# Fitting a minibinder to a Mov34/MPN/PAD-1 family protein

How does a small protein hold a surface that is partly greasy and partly polar? Covering nonpolar side chains releases water, but a polar group that loses its water needs a new partner. Our target, a Mov34/MPN/PAD-1 family protein from the DPANN group, poses this problem across a helix, an exposed strand edge and neighboring loops. The structures here are computed rather than measured, and so is each verdict on binding, which reflects how a model judges the interface.

Target sequence: MAWKIKHTVVHAILESAKHTYPDEFIALLGGNNKEQTITELVILPAIFGSEHAELRTDLLPFNANTVGSIHSHPGYSNRPSPEDLDTFAELGPIHLIVCEPFTEHNMAAYDQNGRKIQLQIVSEIQQK

Starting 64-residue binder: MKTLSSNGKIYFRIVKSEKPDTLKVQMYLLNNEYVEEMEFPVEYTGFLDDIDEKADEIIEELEQ

In silico complex, binder last:
């Protein structure tokens, strides 16, 4: 049940969340679902709606191996909202939320039903 | 989202580097054409500004 994520991807997520604060940072996660690995962060143009920024899923690059999503909460809770749960169901098996302060400790992982799952940060992902 | 150029014509993939402790950022046009690649030490905190600036330069050059 433990997904693995490269520490370089985690670093990129945390810096991106800090950079976009107080706005939400949102991006896609690339990796391998069978091996439960996250190895890439894909930053796409956002579409701004009347209430919030949204990802342009019609712009998904066909060369990305999307396994899920990541977004930040400008606030102190990394728990999914009902709206987040709808998004999770559409975007893959793993979803990350990071809240203030933007550190590894405040990053949580969820499955596509919004159930909290284990996430392991690794320096390398071994493929043989 | 603040990491894109002003007209949203470049997307970024932060991917595996062959070097340890290194971020590799690949830049693509929205038609998936590979354009540019940059590497940064993982401890470097300014990479988002650098890639955004580079993306703006690329688009300026293409539109000239």
């Amino acid at each position: 049940m433990a997904w693995k994520i490269k520490h370089t991807v985690v670093h990129a997520i945390l810096e991106s969340a800090k950079h976009t604060y107080p706005d939400e940072f949102i991006a896609l996660l690339g990796g391998n679902n069978k091996e439960q690995t996250i190895t890439e962060l894909v930053i796409l143009p956002a579409i701004f709606g009347s209430e919030h920024a949204e990802l342009r899923t019609d712009l998904l690059p066909f060369n990305a191996n999307t396994v899920g999503s990541i977004h930040s909460h400008p606030g102190y809770s990394n728990r999914p909202s009902p709206e987040d749960l709808d998004t999770f169901a559409e975007l893959g098996p793993i979803h990350l939320i990071v809240c203030e302060p933007f550190t590894e400790h405040n990053m949580a992982a969820y499955d596509q039903n919004g159930r909290k799952i284990q996430l392991q940060i690794v320096s390398e992902i071994q493929q043989k | 989202m603040k990491t894109l150029s002003s007209n949203g014509k470049i997307y970024f993939r932060i991917v595996k580097s062959e070097k340890p402790d290194t971020l590799k950022v690949q830049m693509y046009l929205l038609n998936n054409e590979y354009v540019e690649e940059m590497e940064f030490p993982v401890e470097y905190t300014g990479f988002l500004d650098d890639i955004d600036e580079k993306a703006d330069e690329i688009i300026e050059e293409l539109e000239q």

All substitutions are in the binder. Each variant is compared with the parent sequence, meaning the best design up to that point.

## V42I

Binder V42, in a loop, rests against target T8 and H11, and its backbone hydrogen-bonds to H11. What does one more methylene, V42I, do here?

Predicted affinity falls steeply. The model cannot place the variant reliably, and the original contacts offer no explanation for so large a response to so small a change.

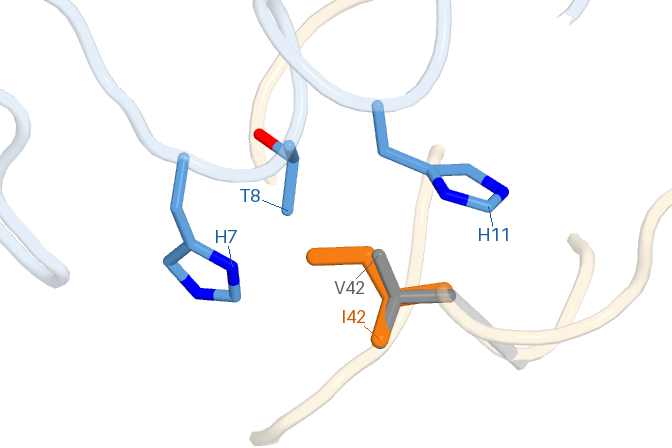
V42I on the parent's pose near target H7, T8 and H11, with the old side chain gray, the new one orange and target residues blue. In every panel, a dashed line is a polar contact in that particular model; a bond that most other predictions lack is treated as absent in the text.

## Y11V/L48I

Binder Y11, on the first strand, covers target V42, L44 and P61, while L48, in the helix, meets target S16 and H19. How does the binder fare with Y11V/L48I?

The pair is strongly disfavored by the calculation, and no dependable complex emerges. Valine may be too short to span the nonpolar patch, and β-branched isoleucine may suit the helix less well. We cannot separate the two effects.

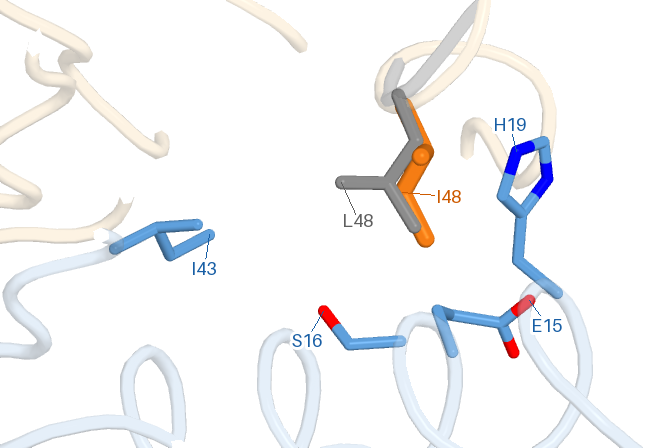
L48I on the parent's pose, with target E15, S16, H19 and I43.

## Y11W/N32M

Y11W enlarges the ring over that same patch, and N32M changes a binder loop residue that touches target P61. Is more nonpolar bulk useful here?

It is expected to reduce affinity sharply. The binding mode becomes uncertain, perhaps through crowding around P61, though either substitution could be responsible.

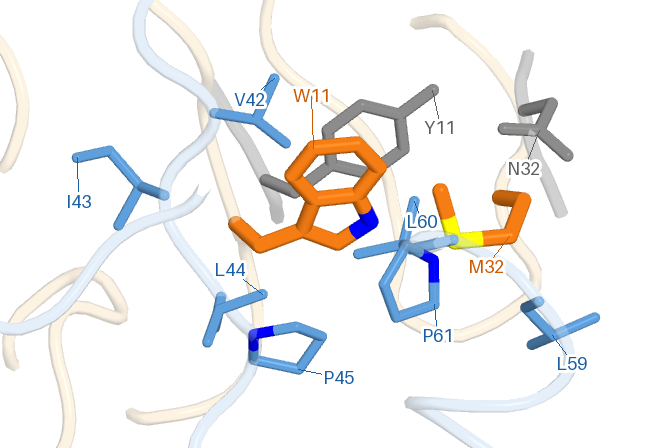
Y11W/N32M beside target V42, L44, P45, L59 and P61.

## F47M

Binder F47 lies in the helix, against target A12 and E15. Can the flexible methionine of F47M stand in for its ring?

Predicted affinity drops a long way, with no trustworthy placement on the target. A flat, rigid ring plausibly covers the shallow surface at A12, or supports the binder's own fold, better than a thin chain does.

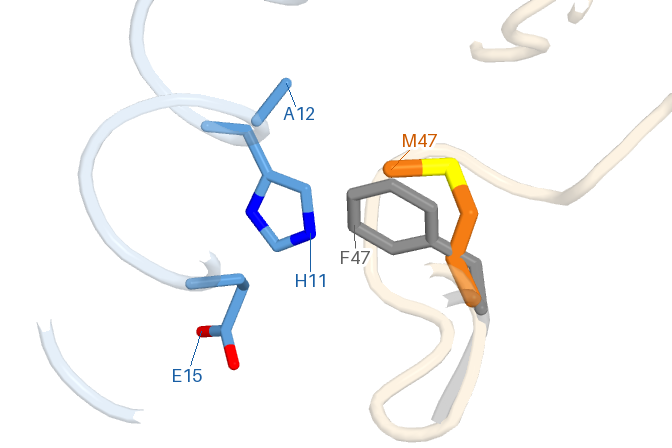
F47M on the parent's pose, with target H11, A12 and E15.

## R13L

On the first strand, binder R13 forms a salt bridge with target E40 and leans against target V42. What happens when R13L trades its charge for a purely nonpolar side chain?

The calculation heavily disfavors the trade and settles on no reliable arrangement. Leucine cannot pair with a carboxylate, so the lost salt bridge is a likely cause.

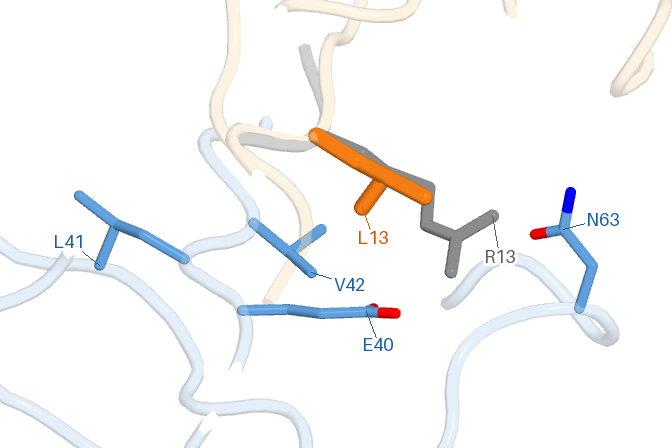
R13L on the parent's pose, with target E40, L41, V42 and N63.

## T22I

Binder T22, on the second strand, makes no consistent contact with the target. Does it matter if T22I replaces its hydroxyl with hydrocarbon?

Predicted affinity falls sharply, and the complex is no longer well defined. Interface contacts do not explain this; an effect on the binder's own structure is one possibility.

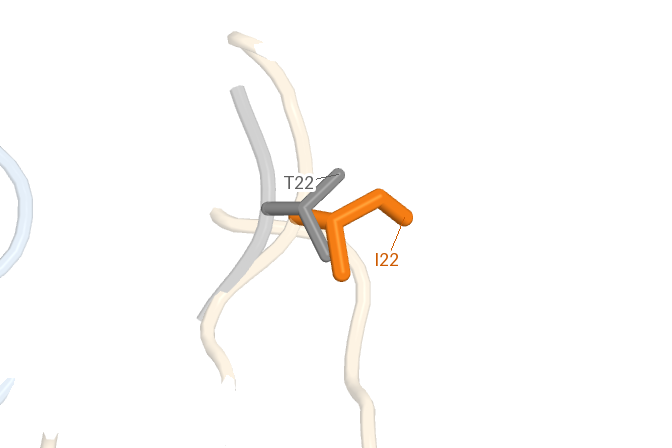
T22I on the parent's pose, with no target residue close enough to be drawn.

## K16E

Binder K16, on the first strand, only grazes target K6 and T39. What follows from reversing its charge with K16E?

This substitution is expected to enhance affinity greatly. E16 forms a salt bridge with target K6 and lies against T8, while binder L48 gains contact with target E15. Turning a like-charge encounter into an attraction probably accounts for the gain. K16E enters the parent sequence.

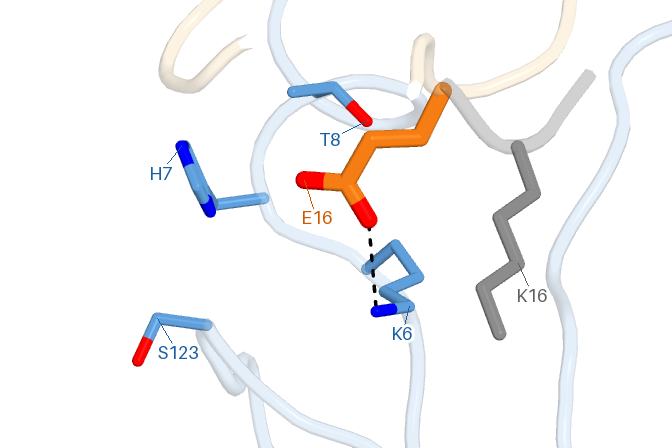
K16E with target K6, H7, T8 and S123.

## L30V/F47W

Binder L30, in a loop, now touches target P45 and L59, and F47 still meets target A12 and E15. What if L30V/F47W shrinks one and enlarges the other?

Predicted affinity is essentially unchanged, so the parent stays. V30 retains only P45, and W47 only A12. Elsewhere, binder I14 shifts from target A12 to I43, and binder R13 and V42 lose some packing. Tryptophan may be tolerated where methionine was not because it keeps an aromatic face, although the parent differs and the paired changes could offset each other.

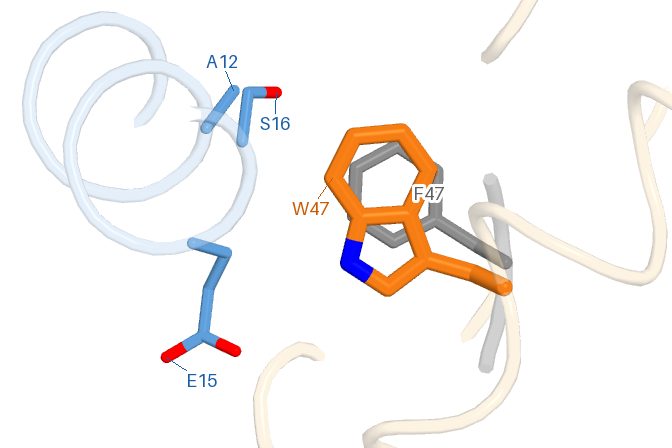
F47W with target A12, E15 and S16.

## F12Y/L23F

Binder F12 pairs its backbone with target I43 and also packs against that residue. L23, on the second strand, just brushes target T8. How are the larger side chains of F12Y/L23F received?

They are strongly disfavored by the calculation, which yields no credible docking. A buried hydroxyl at 12 or an oversized ring at 23 might disturb the strands, but neither is tested alone.

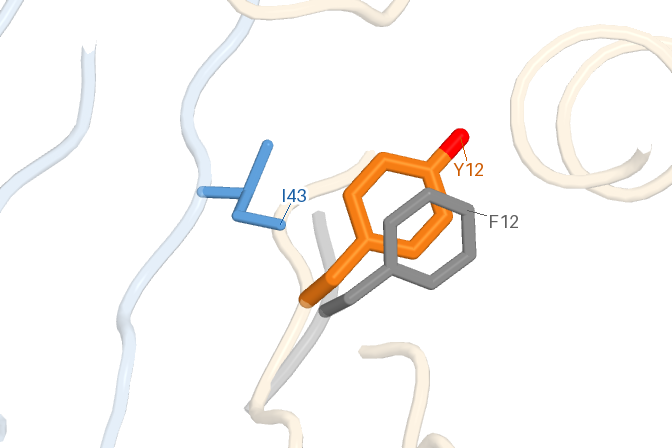
F12Y beside target I43.

## I14N/L30I

Binder I14 contacts target A12 and L41 and shares a backbone hydrogen bond with L41. L30 sits against target P45 and L59. Where does I14N/L30I take us?

Predicted affinity falls a great deal, and the binder's position is left unresolved. I14N is the likelier culprit, since it puts an amide among nonpolar groups and position 30 has already accommodated valine, but that remains an inference.

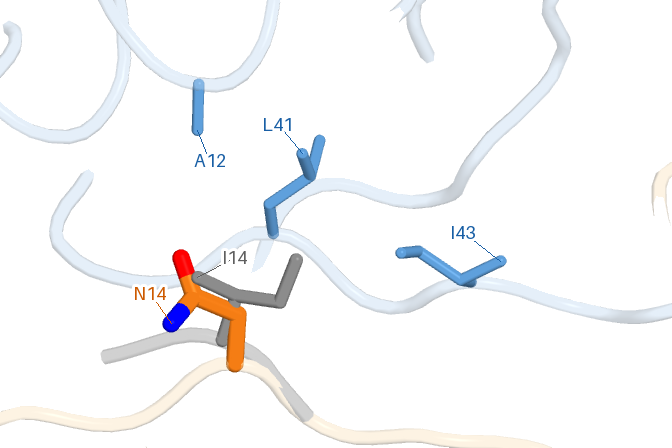
I14N with target A12, L41 and I43.

## L4I/V42I

In the current parent, binder loop residue L4 touches target H19, F25 and I43, and V42 touches target T8 and H11. What do two isoleucines, L4I/V42I, bring?

Predicted affinity rises, and both join the parent sequence. I4 keeps the leucine's partners and adds target S16 and T20, suggesting a better fit to this hollow. I42 keeps its packing and shows the backbone hydrogen bond to H11 again. V42I alone was strongly disfavored in the starting design, so its effect appears to depend on context, and we cannot apportion the credit.

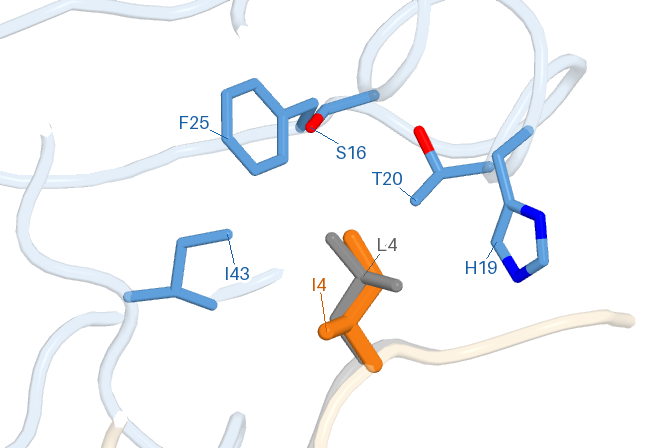
L4I among target S16, H19, T20, F25 and I43.

## T3I/F47Y

Binder T3, in the N-terminal loop, is only marginally in contact with target H19, while F47 lies against target A12 and E15. Does T3I/F47Y shift the balance?

The calculation shows no real preference, and the parent is kept. I3 finds no lasting partner, and Y47 only skims A12 and E15. Once again an aromatic residue at 47 is tolerated, even with looser contact.

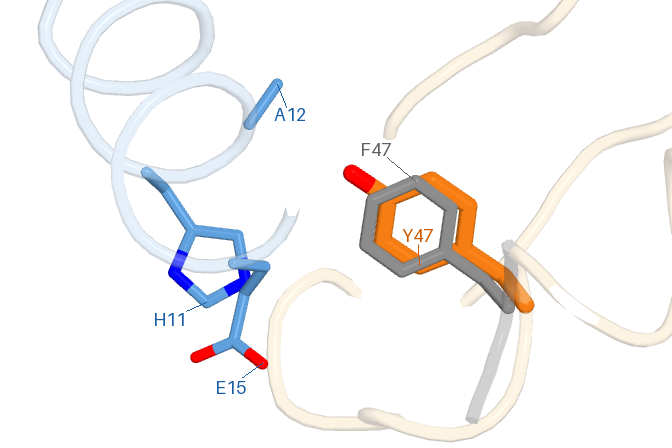
F47Y with target H11, A12 and E15.

## N32Q

Binder N32 now sits at the fringe of target P61 and F62. What does the longer reach of N32Q achieve?

Predicted affinity stays about level, and N32 is retained. Q32 settles against target L59, apparently exchanging one peripheral contact for another of similar worth.

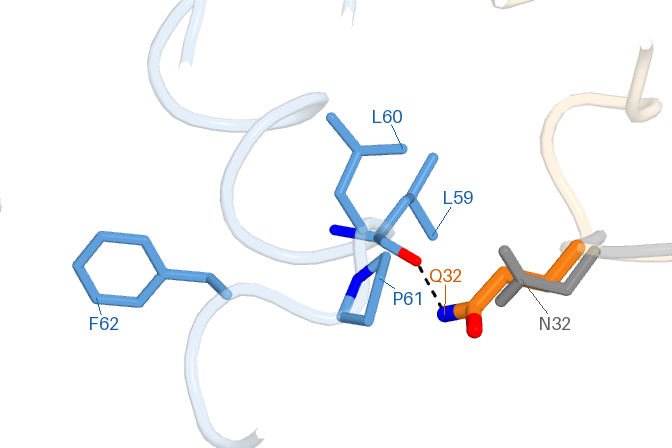
N32Q near target L59, L60, P61 and F62.

## I42A

Binder I42 packs against target T8 and H11, with its backbone hydrogen-bonded to H11. What happens when I42A cuts the side chain back to a methyl?

Little change in affinity is expected, and the parent stands. The packing disappears, but the hydrogen bond survives and the backbone of binder Y44 adds another to H11. In this parent, backbone bonding may compensate for lost bulk.

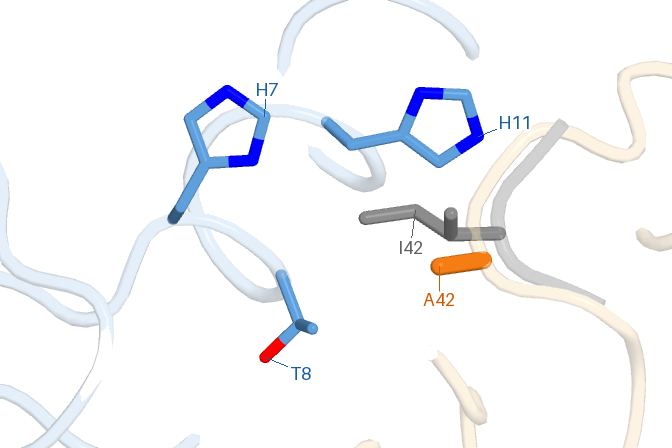
I42A with target H7, T8 and H11.

## S5D/R13K

Binder loop residue S5 touches target P45, and R13 engages target E40 and V42. How does S5D/R13K compare, adding a negative charge while keeping the positive one?

It is expected to reduce affinity. K13 preserves the salt bridge but leaves target V42, and D5 has no steady partner. Binder K2 and I4 also lose target H19, and I4 loses T20. A displaced N-terminal loop, the loss of arginine's packing, or both could be responsible.

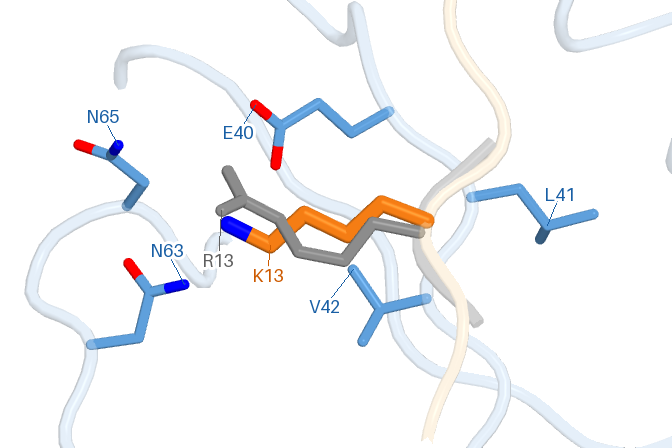
R13K with target E40, L41, V42, N63 and N65.

## S5V

Binder S5 lies against the nonpolar ring of target P45. How does the valine of S5V suit that neighbor?

Predicted affinity falls sharply. V5 still touches P45, and binder D49 gains a hydrogen bond to target H19, but binder K2 loses H19 and I4 loses target T20. Those contacts also vanished in the variant carrying S5D, suggesting that serine helps set the loop's shape.

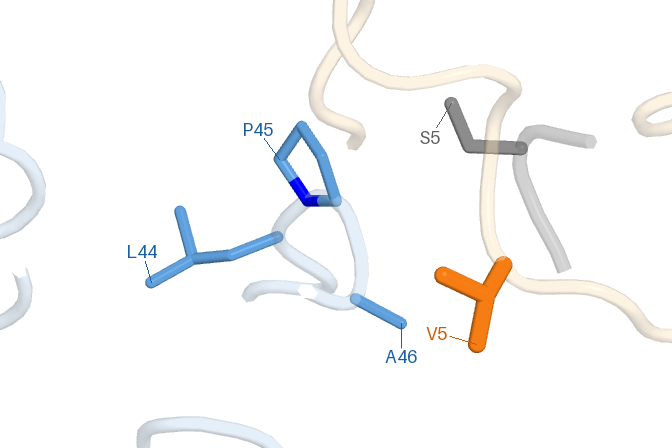
S5V with target L44, P45 and A46.

## V15S

Binder V15, on the first strand, rests against target E40. What comes of making it smaller and polar with V15S?

The calculation favors it, and V15S passes into the parent sequence. S15 makes only glancing contact with target T39 and E40, but binder R13 now packs against E40 and binder D21 hydrogen-bonds to target H7. Binder I4 gives up target H19, and I14 gives up A12. Serine may leave the carboxylate better hydrated and give R13 more room.

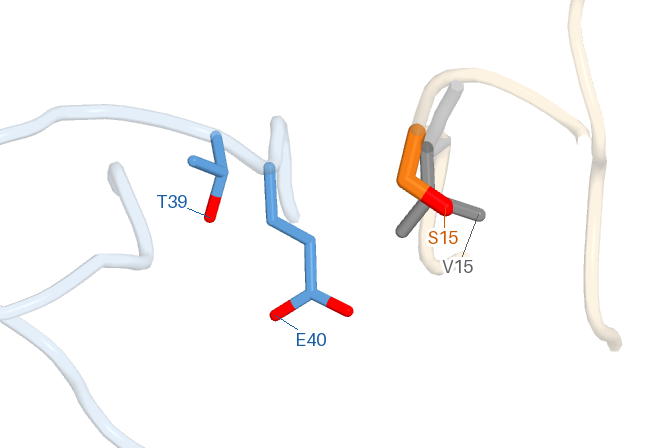
V15S beside target T39 and E40.

## I42Q

Binder I42 still meets target T8 and H11, both of which have polar side chains. What does the amide of I42Q offer them?

Predicted affinity holds roughly steady, so isoleucine remains. Q42 hydrogen-bonds to T8, packs against it and keeps the backbone bond to H11. Binder I14 gains target I43, but D21 loses target H7 and L30 loses L59, so gains and losses may cancel.

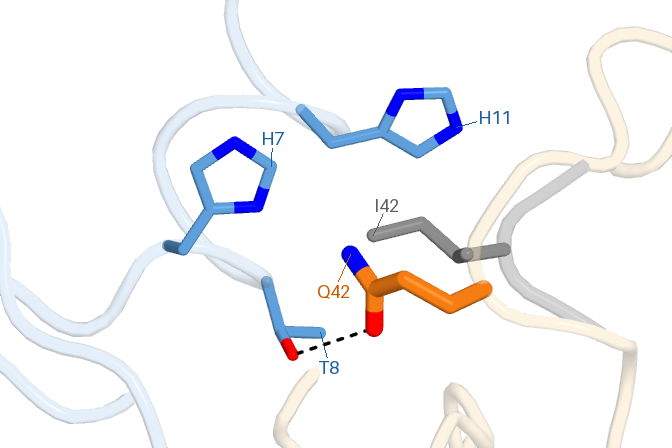
I42Q with target H7, T8 and H11.

## What this target wants from a binder

The best design carries L4I/V15S/K16E/V42I. Its interface is modelled with confidence, and its predicted affinity is far above that of the starting binder.

Final sequence: MKTISSNGKIYFRISESEKPDTLKVQMYLLNNEYVEEMEFPIEYTGFLDDIDEKADEIIEELEQ

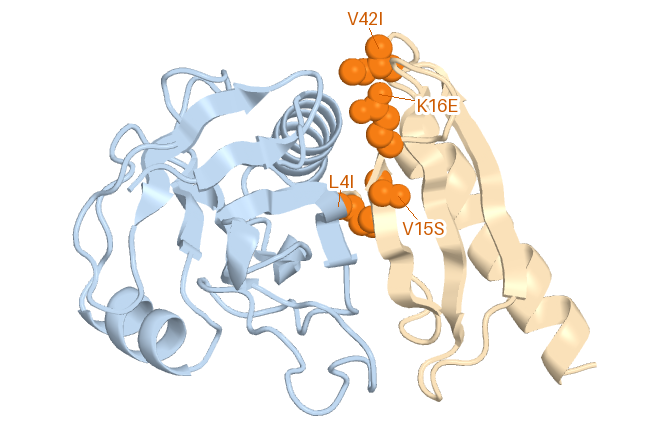
The whole final complex, with the target pale blue, the binder pale orange and side chains that differ from the start as orange spheres.

The predictions favor a binder strand whose backbone pairs with target L41 and I43 through positions 14 and 12, with nonpolar side chains at both and tyrosine at 11 covering target V42, L44 and P61. Along this strand they favor complementary charges, arginine at 13 for target E40 and glutamate at 16 for target K6, with a small polar serine at 15.

Around the target helix, they favor isoleucine at binder position 4, followed by serine at 5, and an aromatic ring at 47 over target A12, beside leucine at 48. Binder position 42 bonds to target H11 through its backbone and, in the later parents, accepts quite different side chains.

The calculations argue against lysine facing target K6, leucine at binder position 13, valine at 5, methionine at 47 and, for unclear reasons, isoleucine at 22. Changes at 11, 12, 14, 23 and 48 were disfavored only in pairs, so those cautions are less certain.